Q: The target is a secreted protein, and the sequence shown may be only one domain of it.
Target sequence: MLASSHRKGRPLVIFLGNYQLTCHAVKGDTPAHGWVAGWDIAQIGIGRGANLAGAALSSTFPDHRSAMAAARIAGMVTLEAMHAKAQEQREYA
The binder is a nanobody, a single antibody domain that usually grips its target with three loops, CDR1, CDR2 and CDR3.
Starting binder sequence: QVQLVESGGGLVQPGGSLRLSCAASGFNFEVIAMGWYRQAPGKQRELVARFISGVLKDYADSVKGRFTISGDNAKNTVYLQMNSLKPEDTAVYYCNAVVIPLGSGPSVGTYWGQGTQVTVSS

A model of the two together, with the target as the first chain:
């Protein structure tokens, strides 16, 4: 087994409104598995609890860069939707 | 490369129900979101419902409480249960998928189905 630091790059963190998106990628156990990627979203200022949303991508990727890019795209779609819904509720109320 | 197959449209009386389905097929892609848009004659295409990353459901205000989106992104299939249908729901309903094509650099693709007619009339 490779050490986790060799199989895992730095996470990508993006903020929008009161939400934090974190993207991550981990190299799989075999060359045929490649890299797996995922993301999660937490609300800022509520403390450390369960993430509000998160998913792992079902595909594998040839390198860390492509895995992270895919996680960022998928996570941003969700983050922007959550932010837009929060803005609509605030403006109406 | 990605094909969307829709079904379930038709003619129904006000107050009735319909269930739409859409399956994404092809190879070498990752589905991020699937959903439904609709377009009535003379109007712009509008979001009806979408299921994002298997975790977030988003609905147009005009359909909340009446329509339910469901599905599983791992199965690349989405369903729209439409209850309490009104004449105002009459439109062509289009399945939409947002995907990441695999094997190329990072990108996003958007695909549309052929559309299925939903008509709510006495």
């Amino acid at each position: 087994m490779l050490a986790s630091s060799h199989r895992k790059g730095r996470p990508l963190v993006i903020f929008l409104g009161n939400y934090q998106l974190t993207c991550h990628a981990v190299k799989g156990d075999t060359p045929a598995h490649g890299w797996v990627a995922g993301w999660d979203i937490a609300q800022i200022g509520i403390g450390r609890g369960a993430n509000l949303a998160g998913a792992a991508l079902s595909s594998t990727f040839p390198d860390h860069r492509s895995a992270m890019a895919a996680a960022r795209i998928a996570g941003m779609v969700t983050l922007e939707a959550m932010h837009a819904k929060a803005q609509e509720q605030r403006e109406y109320a | 490369q990605v094909q969307l197959v829709e079904s379930g449209g038709g003619l129904v009386q006000p107050g009735g129900s319909l269930r739409l389905s859409c399956a994404a097929s092809g190879f070498n892609f990752e589905v991020i979101a699937m959903g439904w848009y609709r377009q009535a004659p003379g109007k712009q295409r509008e979001l009806v419902a979408r299921f994002i990353s298997g975790v977030l459901k988003d609905y147009a205000d005009s359909v909340k409480g009446r329509f339910t989106i469901s599905g599983d992104n791992a199965k690349n299939t989405v369903y729209l249960q439409m209850n309490s249908l009104k004449p105002e729901d009459t439109a062509v309903y289009y399945c939409n998928a947002v995907v990441i094509p695999l094997g190329s650099g990072p990108s996003v693709g958007t695909y549309w189905g052929q559309g299925t007619q939903v008509t709510v009339s006495s």
How does the starting design sit?

A: Residues are numbered sequentially along each chain. All of this is computed, not measured: a structure prediction model supplies the poses, and its scoring of the interface decides whether a substitution is expected to help or hurt. In the modelled pose, all three loops face a largely nonpolar patch of target helix, with a strand and a loop beside it. In CDR1, the binder's E30 hydrogen-bonds to the target's S58 and S59, both side chains and backbone, and also touches L57, while I32 rests against A74 and V77. In CDR2, I52 covers the target's V77 and T78, S53 meets W39 and hydrogen-bonds to T78, L56 reaches A81 and M82, and the backbone of K57 hydrogen-bonds to K85. In CDR3, I100 lies on the target's A70 and I73, and L102 on S59 and F61. This design serves as the incumbent, meaning the best predicted design so far.

Q: Step 1 makes two substitutions in CDR1, E30R and I32G. What is expected?

A: Together they are expected to hurt binding badly, so the incumbent stays. The model no longer settles on a definite placement for either residue. E30 had its hydrogen bonds to the target's S58 and S59, and I32 its nonpolar contact with A74 and V77. R30 reverses the charge and G32 has no side chain to cover the helix, which plausibly explains the loss, but the pair cannot show which change matters more.

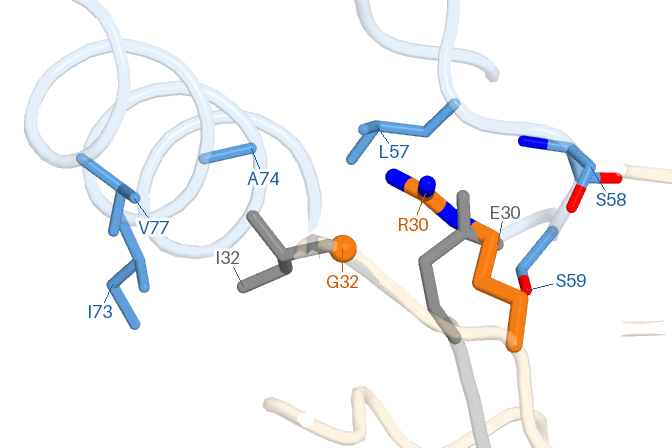
Close-up of E30R and I32G laid onto the earlier design's pose, with the old side chains gray, the new ones orange and the target's L57, S58, S59, I73, A74 and V77 blue. The close-ups each come from a single predicted structure, whose polar contacts are dashed; some don't hold up in repeat predictions, and the text doesn't count them.

Q: Step 2 is L56Y, in CDR2. Does the larger aromatic side chain matter?

A: It is expected to make no real difference, and the incumbent is kept. Y56 still touches the target's A81 and M82, as L56 did, and adds T78. Meanwhile the hydrogen bond from the backbone of the binder's K57 to the target's K85 disappears. One possible reading is that the gain and the loss offset each other.

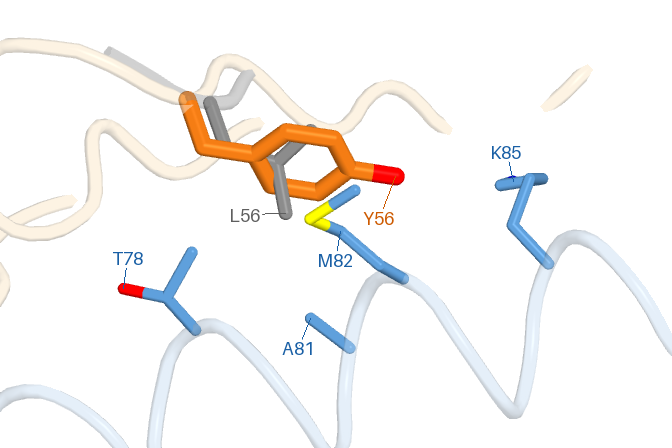
Close-up of L56Y near the target's T78, A81, M82 and K85.

Q: Step 3 returns to CDR1 with I32F, one nonpolar side chain for another. How does it fare?

A: Badly: the substitution is expected to hurt a great deal, and it is not carried forward. I32 rests on the target's A74 and V77, whereas the model finds no reliable position for F32. Since F32 is still nonpolar, the likelier problem is its larger, aromatic ring, which may not fit the space that isoleucine fills.

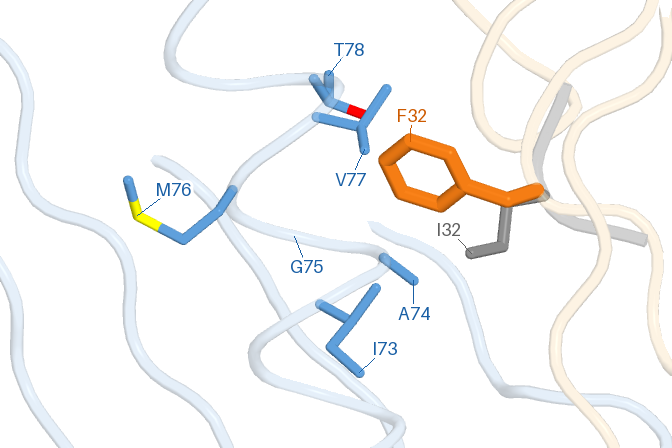
Close-up of I32F laid onto the earlier design's pose, with the target's I73, A74, G75, M76, V77 and T78.

Q: Step 4 pairs S53G in CDR2 with P106R in CDR3. What do the predictions say?

A: The pair is expected to be strongly harmful, leaving the incumbent unchanged. S53 had been touching the target's W39 and hydrogen-bonding to T78, while P106 only grazed A69 and I73. With both substitutions in place, neither residue has a dependable position. G53 gives up a side chain and R106 brings bulk and positive charge to a nonpolar area, so either could contribute, and the pair does not separate them.

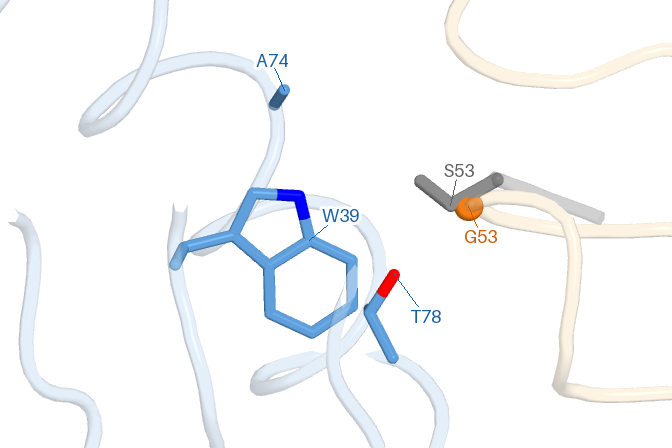
Close-up of S53G, with the target's W39, A74 and T78.

Q: Step 5 tests position 53 alone, with S53R. Is a long, charged side chain expected to suit it?

A: No, it is expected to hurt severely, and S53 remains. The serine's contact with the target's W39 and its hydrogen bond to T78 give way to a pose the model cannot pin down. A plausible reason is the positive charge, which is poorly matched to the nonpolar surroundings here.

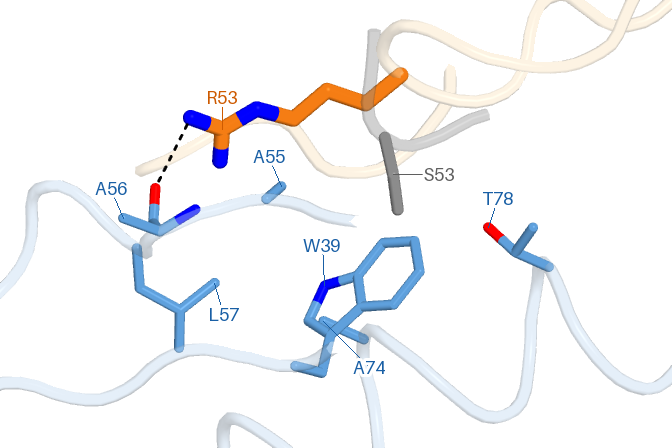
Close-up of S53R, with the target's W39, A55, A56, L57, A74 and T78.

Q: Step 6 combines S53F in CDR2 with P101F in CDR3. What happens with two phenylalanines?

A: This pair is expected to help, so both substitutions are carried forward. Surprisingly, neither F53 nor F101 makes a steady contact with the target. The changes appear around them: the binder's V55 now rests on W39 and T78, the two target residues S53 used to meet, and the backbone of S104 hydrogen-bonds to S66. In exchange, L56 lets go of A81 and M82, and K57 loses its backbone hydrogen bond to K85. The predicted benefit may therefore come from a rearranged loop rather than direct contact, but the pair does not reveal which phenylalanine is responsible.

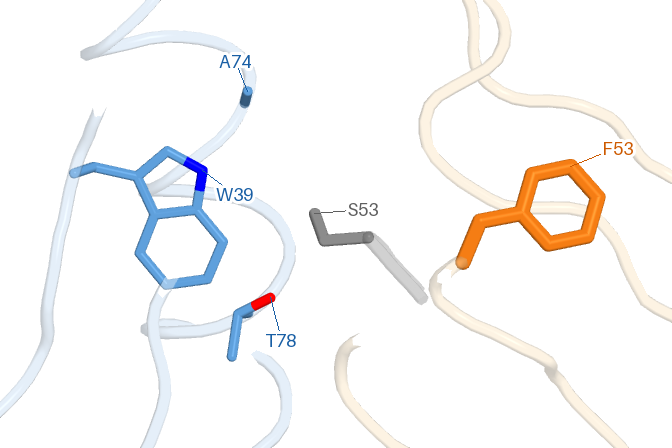
Close-up of S53F, with the target's W39, A74 and T78.

Q: Step 7 builds on that design with G105D in CDR3, a negative charge in place of glycine. Does it help or hurt?

A: It is expected to help, and D105 joins the incumbent. The contacts do not explain why. G105 merely grazed the target's S66, D105 has no steady contact at all, and the neighboring S104 even loses its backbone hydrogen bond to S66.

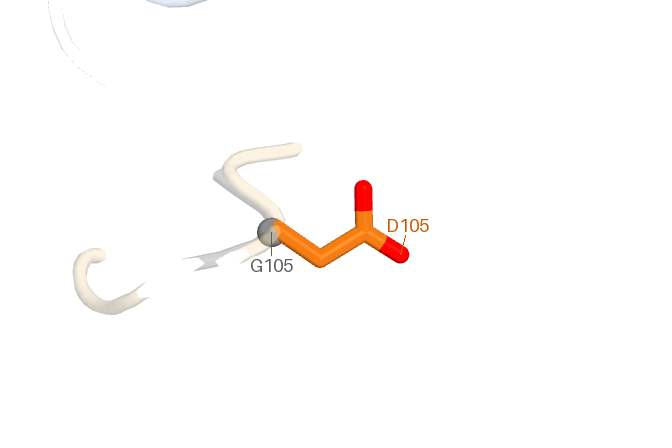
Close-up of G105D, where no target residue is close enough to be drawn.

Q: Step 8 is P106V, also in CDR3. What does swapping proline for valine do?

A: Little is expected to change, so P106 stays. In the current incumbent, P106 lies against the target's F61, S66 and A70. V106 keeps all three and adds A69. Both side chains are compact and nonpolar, which probably suits this surface equally well.

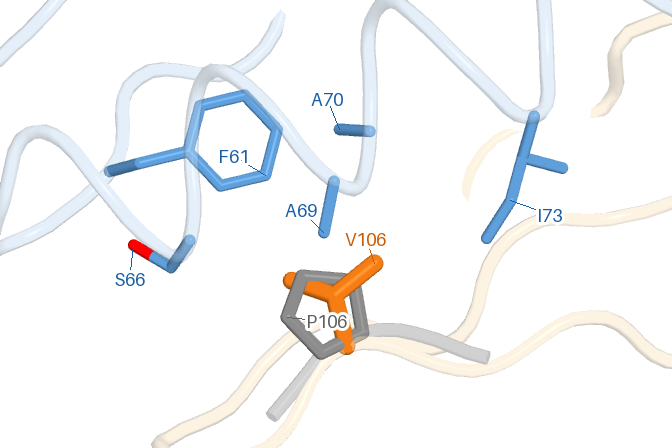
Close-up of P106V, with the target's F61, S66, A69, A70 and I73.

Q: Step 9 is D58Q, at the end of CDR2, replacing a negative charge with a neutral polar side chain. What is the outcome?

A: The substitution is expected to help, and Q58 is carried forward. That runs against simple intuition, because D58 forms a salt bridge with the target's K85, while Q58 only brushes A81. The contacts alone do not account for the predicted gain. The lesson is that a visible salt bridge is not necessarily worth keeping.

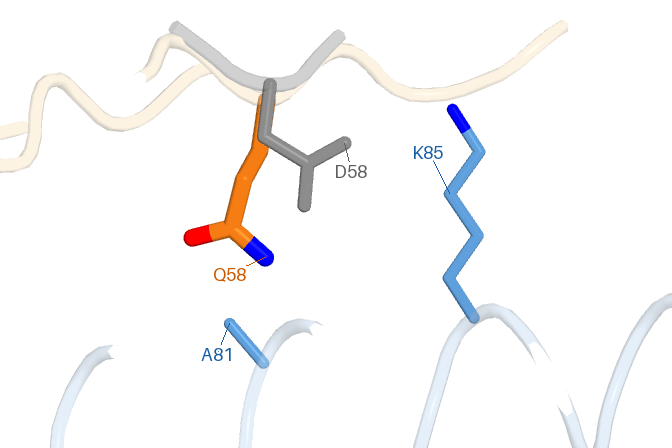
Close-up of D58Q, with the target's A81 and K85.

Q: Step 10 goes back to position 106 with P106L. Does leucine behave like valine?

A: It does not: P106L is expected to hurt badly, and P106 remains. The proline's contacts with the target's F61, S66 and A70 are replaced by an uncertain placement. Valine was tolerated here, so losing proline is not the whole story. Leucine's greater length may be more than this spot can hold.

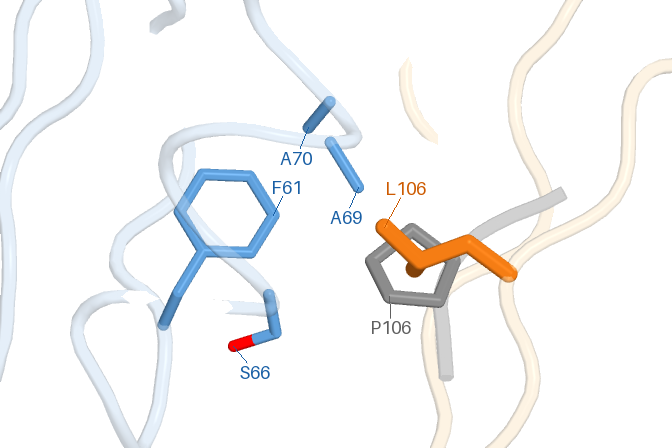
Close-up of P106L, with the target's F61, S66, A69 and A70.

Q: Step 11 is I52E in CDR2, a nonpolar residue changed to an acidic one. What is expected?

A: A large loss is expected, so I52 is kept. I52 covers the target's V77 and T78, but the model finds no trustworthy position for E52. A negative charge is a poor substitute for a nonpolar side chain against V77, which probably explains the result.

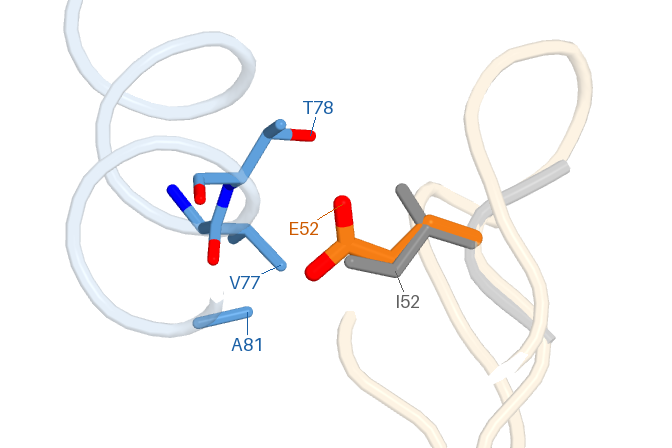
Close-up of I52E laid onto the earlier design's pose, with the target's V77, T78 and A81.

Q: Step 12 joins E30L in CDR1 with G103D in CDR3. How does the pair do?

A: The two together are expected to hurt severely, and neither is adopted. E30 still has its hydrogen bonds to the target's S58 and S59 and its contact with L57, whereas G103 sits only at the edge of F61, P62 and S66. Neither replacement has a settled pose. L30 cannot make side-chain hydrogen bonds, a likely contributor, though the part played by D103 remains unknown.

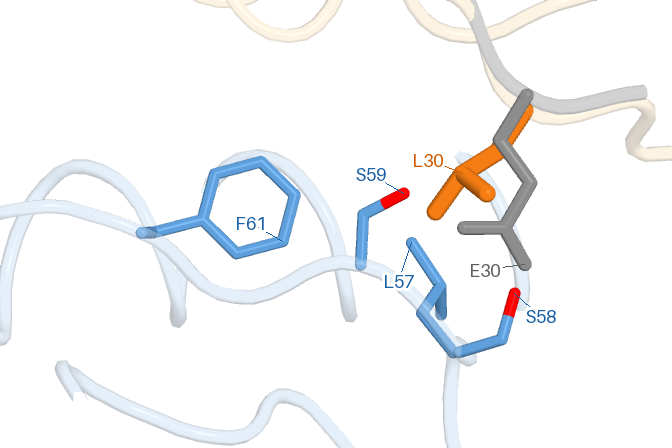
Close-up of E30L laid onto the earlier design's pose, with the target's L57, S58, S59 and F61.

Q: Step 13 changes position 103 alone, with G103R. Is a positive charge expected to do any good?

A: No, it is expected to hurt, though less drastically than the most damaging substitutions, and G103 stays. The glycine's light touches on the target's F61, P62 and S66 vanish, and R103 finds no steady partner. A long, charged side chain may simply be too bulky where glycine fits closely.

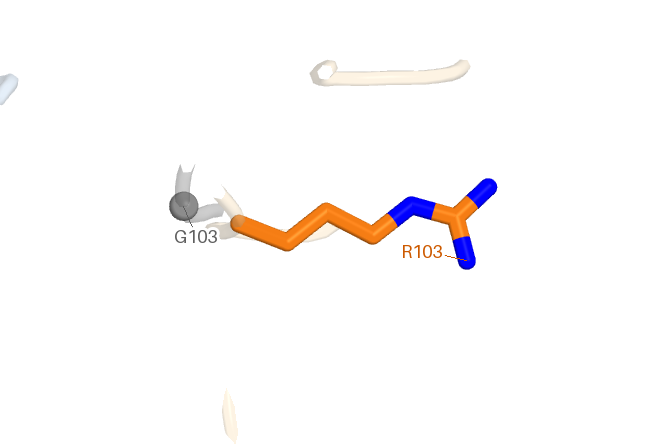
Close-up of G103R, where no target residue is close enough to be drawn.

Q: Step 14 is E30D in CDR1, which keeps the negative charge but shortens the side chain. Is the charge enough?

A: Apparently not: the substitution is expected to be very harmful, and E30 is retained. E30 contacts the target's L57 and hydrogen-bonds to S58 and S59, but D30 has no position the model trusts. With the charge unchanged, the shorter reach is the likely culprit.

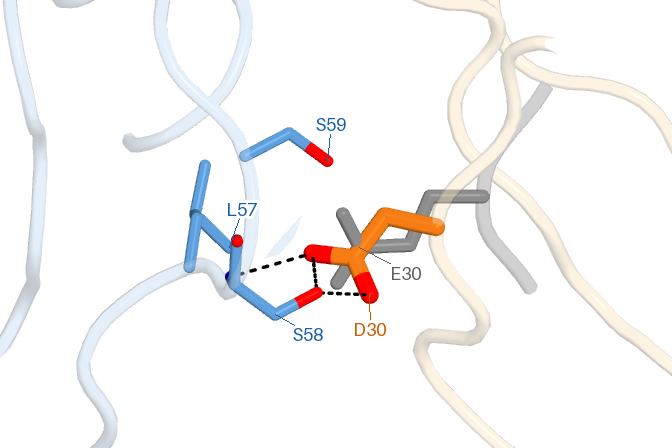
Close-up of E30D, with the target's L57, S58 and S59.

Q: Step 15 is S104D in CDR3, right beside the D105 already in the incumbent. What does a second acidic residue do?

A: It is expected to hurt badly, so S104 stays. The contacts barely hint at this: S104 lightly touches the target's P62 and S66, and D104 still touches S66. Crowding two negative charges side by side could be unfavorable, but that is only a tentative explanation.

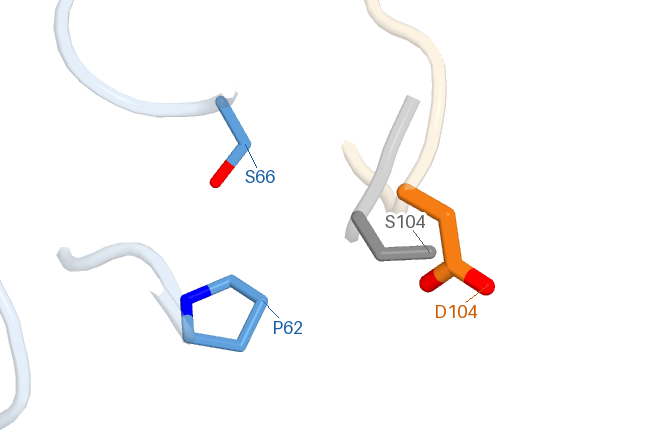
Close-up of S104D, with the target's P62 and S66.

Q: Step 16 returns to position 32 with I32L, a side chain of the same size but a different shape. What follows?

A: No meaningful change is expected, and I32 is kept. L32 holds the target's A74 and V77 and adds I73. Nearby, the binder's I100 gains L57 but loses A74, and I52 loses T78. Leucine is nonpolar and as large as isoleucine, which probably lets it do much the same job.

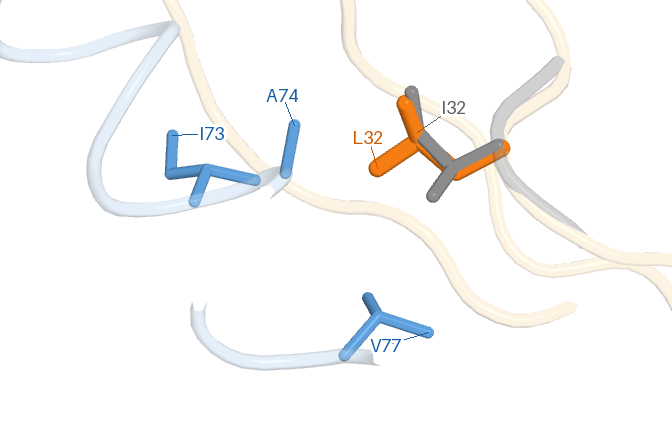
Close-up of I32L, with the target's I73, A74 and V77.

Q: Step 17 is I52M in CDR2, which stays nonpolar but becomes longer and more flexible. How does it compare?

A: It is expected to hurt strongly, and I52 remains. I52 lies on the target's V77 and T78, whereas M52 gives up both and touches A81 instead. Being nonpolar is evidently not sufficient here; isoleucine's compact, branched shape may hold the contact better.

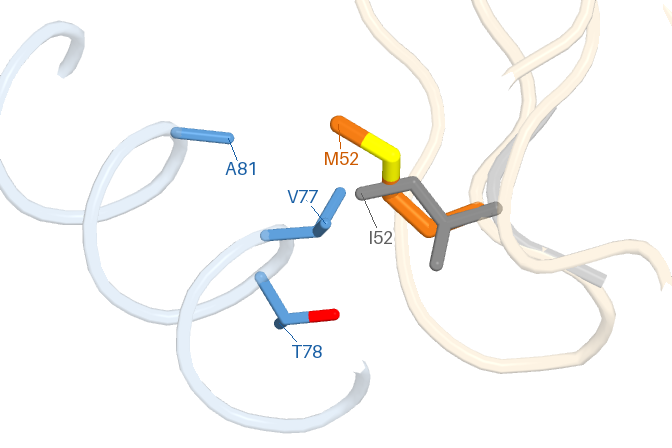
Close-up of I52M, with the target's V77, T78 and A81.

Q: Which design is the best overall, and how does it differ from the start?

A: It is the incumbent from step 9, carrying S53F, P101F, G105D and D58Q. It is predicted to bind far better than the starting design, and the model is confident of its pose, but whether it really binds is unknown.
Final binder sequence: QVQLVESGGGLVQPGGSLRLSCAASGFNFEVIAMGWYRQAPGKQRELVARFIFGVLKQYADSVKGRFTISGDNAKNTVYLQMNSLKPEDTAVYYCNAVVIFLGSDPSVGTYWGQGTQVTVSS

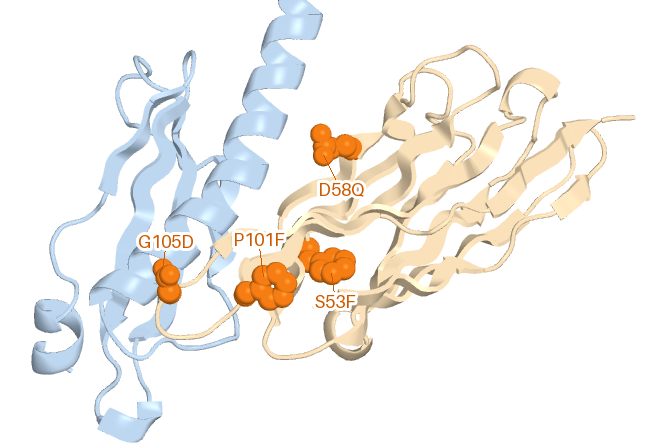
The whole final complex, with the target pale blue, the binder pale orange and the side chains that differ from the start shown as orange spheres.

Q: What, then, does this target want from a binder?

A: The predictions favor a nonpolar face with one well-placed acidic anchor. That anchor is E30, hydrogen-bonded to the target's S58 and S59. Aspartate alone is expected to fail there, and arginine and leucine are expected to fail in the pairs that carried them, so both charge and length seem to matter.

Along the target's helix, position 32 wants isoleucine or leucine to cover A74 and V77, not phenylalanine. Position 52 wants isoleucine on V77 and T78, since glutamate and methionine are both expected to hurt. I100, on A70, I73 and A74, and L102, on S59 and F61, also carry the final interface, though neither was varied. Position 106 favors compact proline or valine against F61, S66 and A70, and leucine is expected to be too much.

Around position 53, arginine is expected to be unfavorable, while phenylalanine is expected to help only on the evidence of its pairing with P101F, in a pose where V55 covers W39 and T78. At position 103, glycine is preferred to arginine, and aspartate was tried only in a pair expected to hurt.

Charge needs testing site by site. D105 is expected to help, yet D104 is expected to hurt. Near the target's K85, neutral Q58 is favored over D58 despite the lost salt bridge, and the binder's K64 leaves a like charge close by. What the predictions advise avoiding, then, is charge against the nonpolar helix, extra bulk in close-fitting spots, and the assumption that every added contact means stronger predicted binding.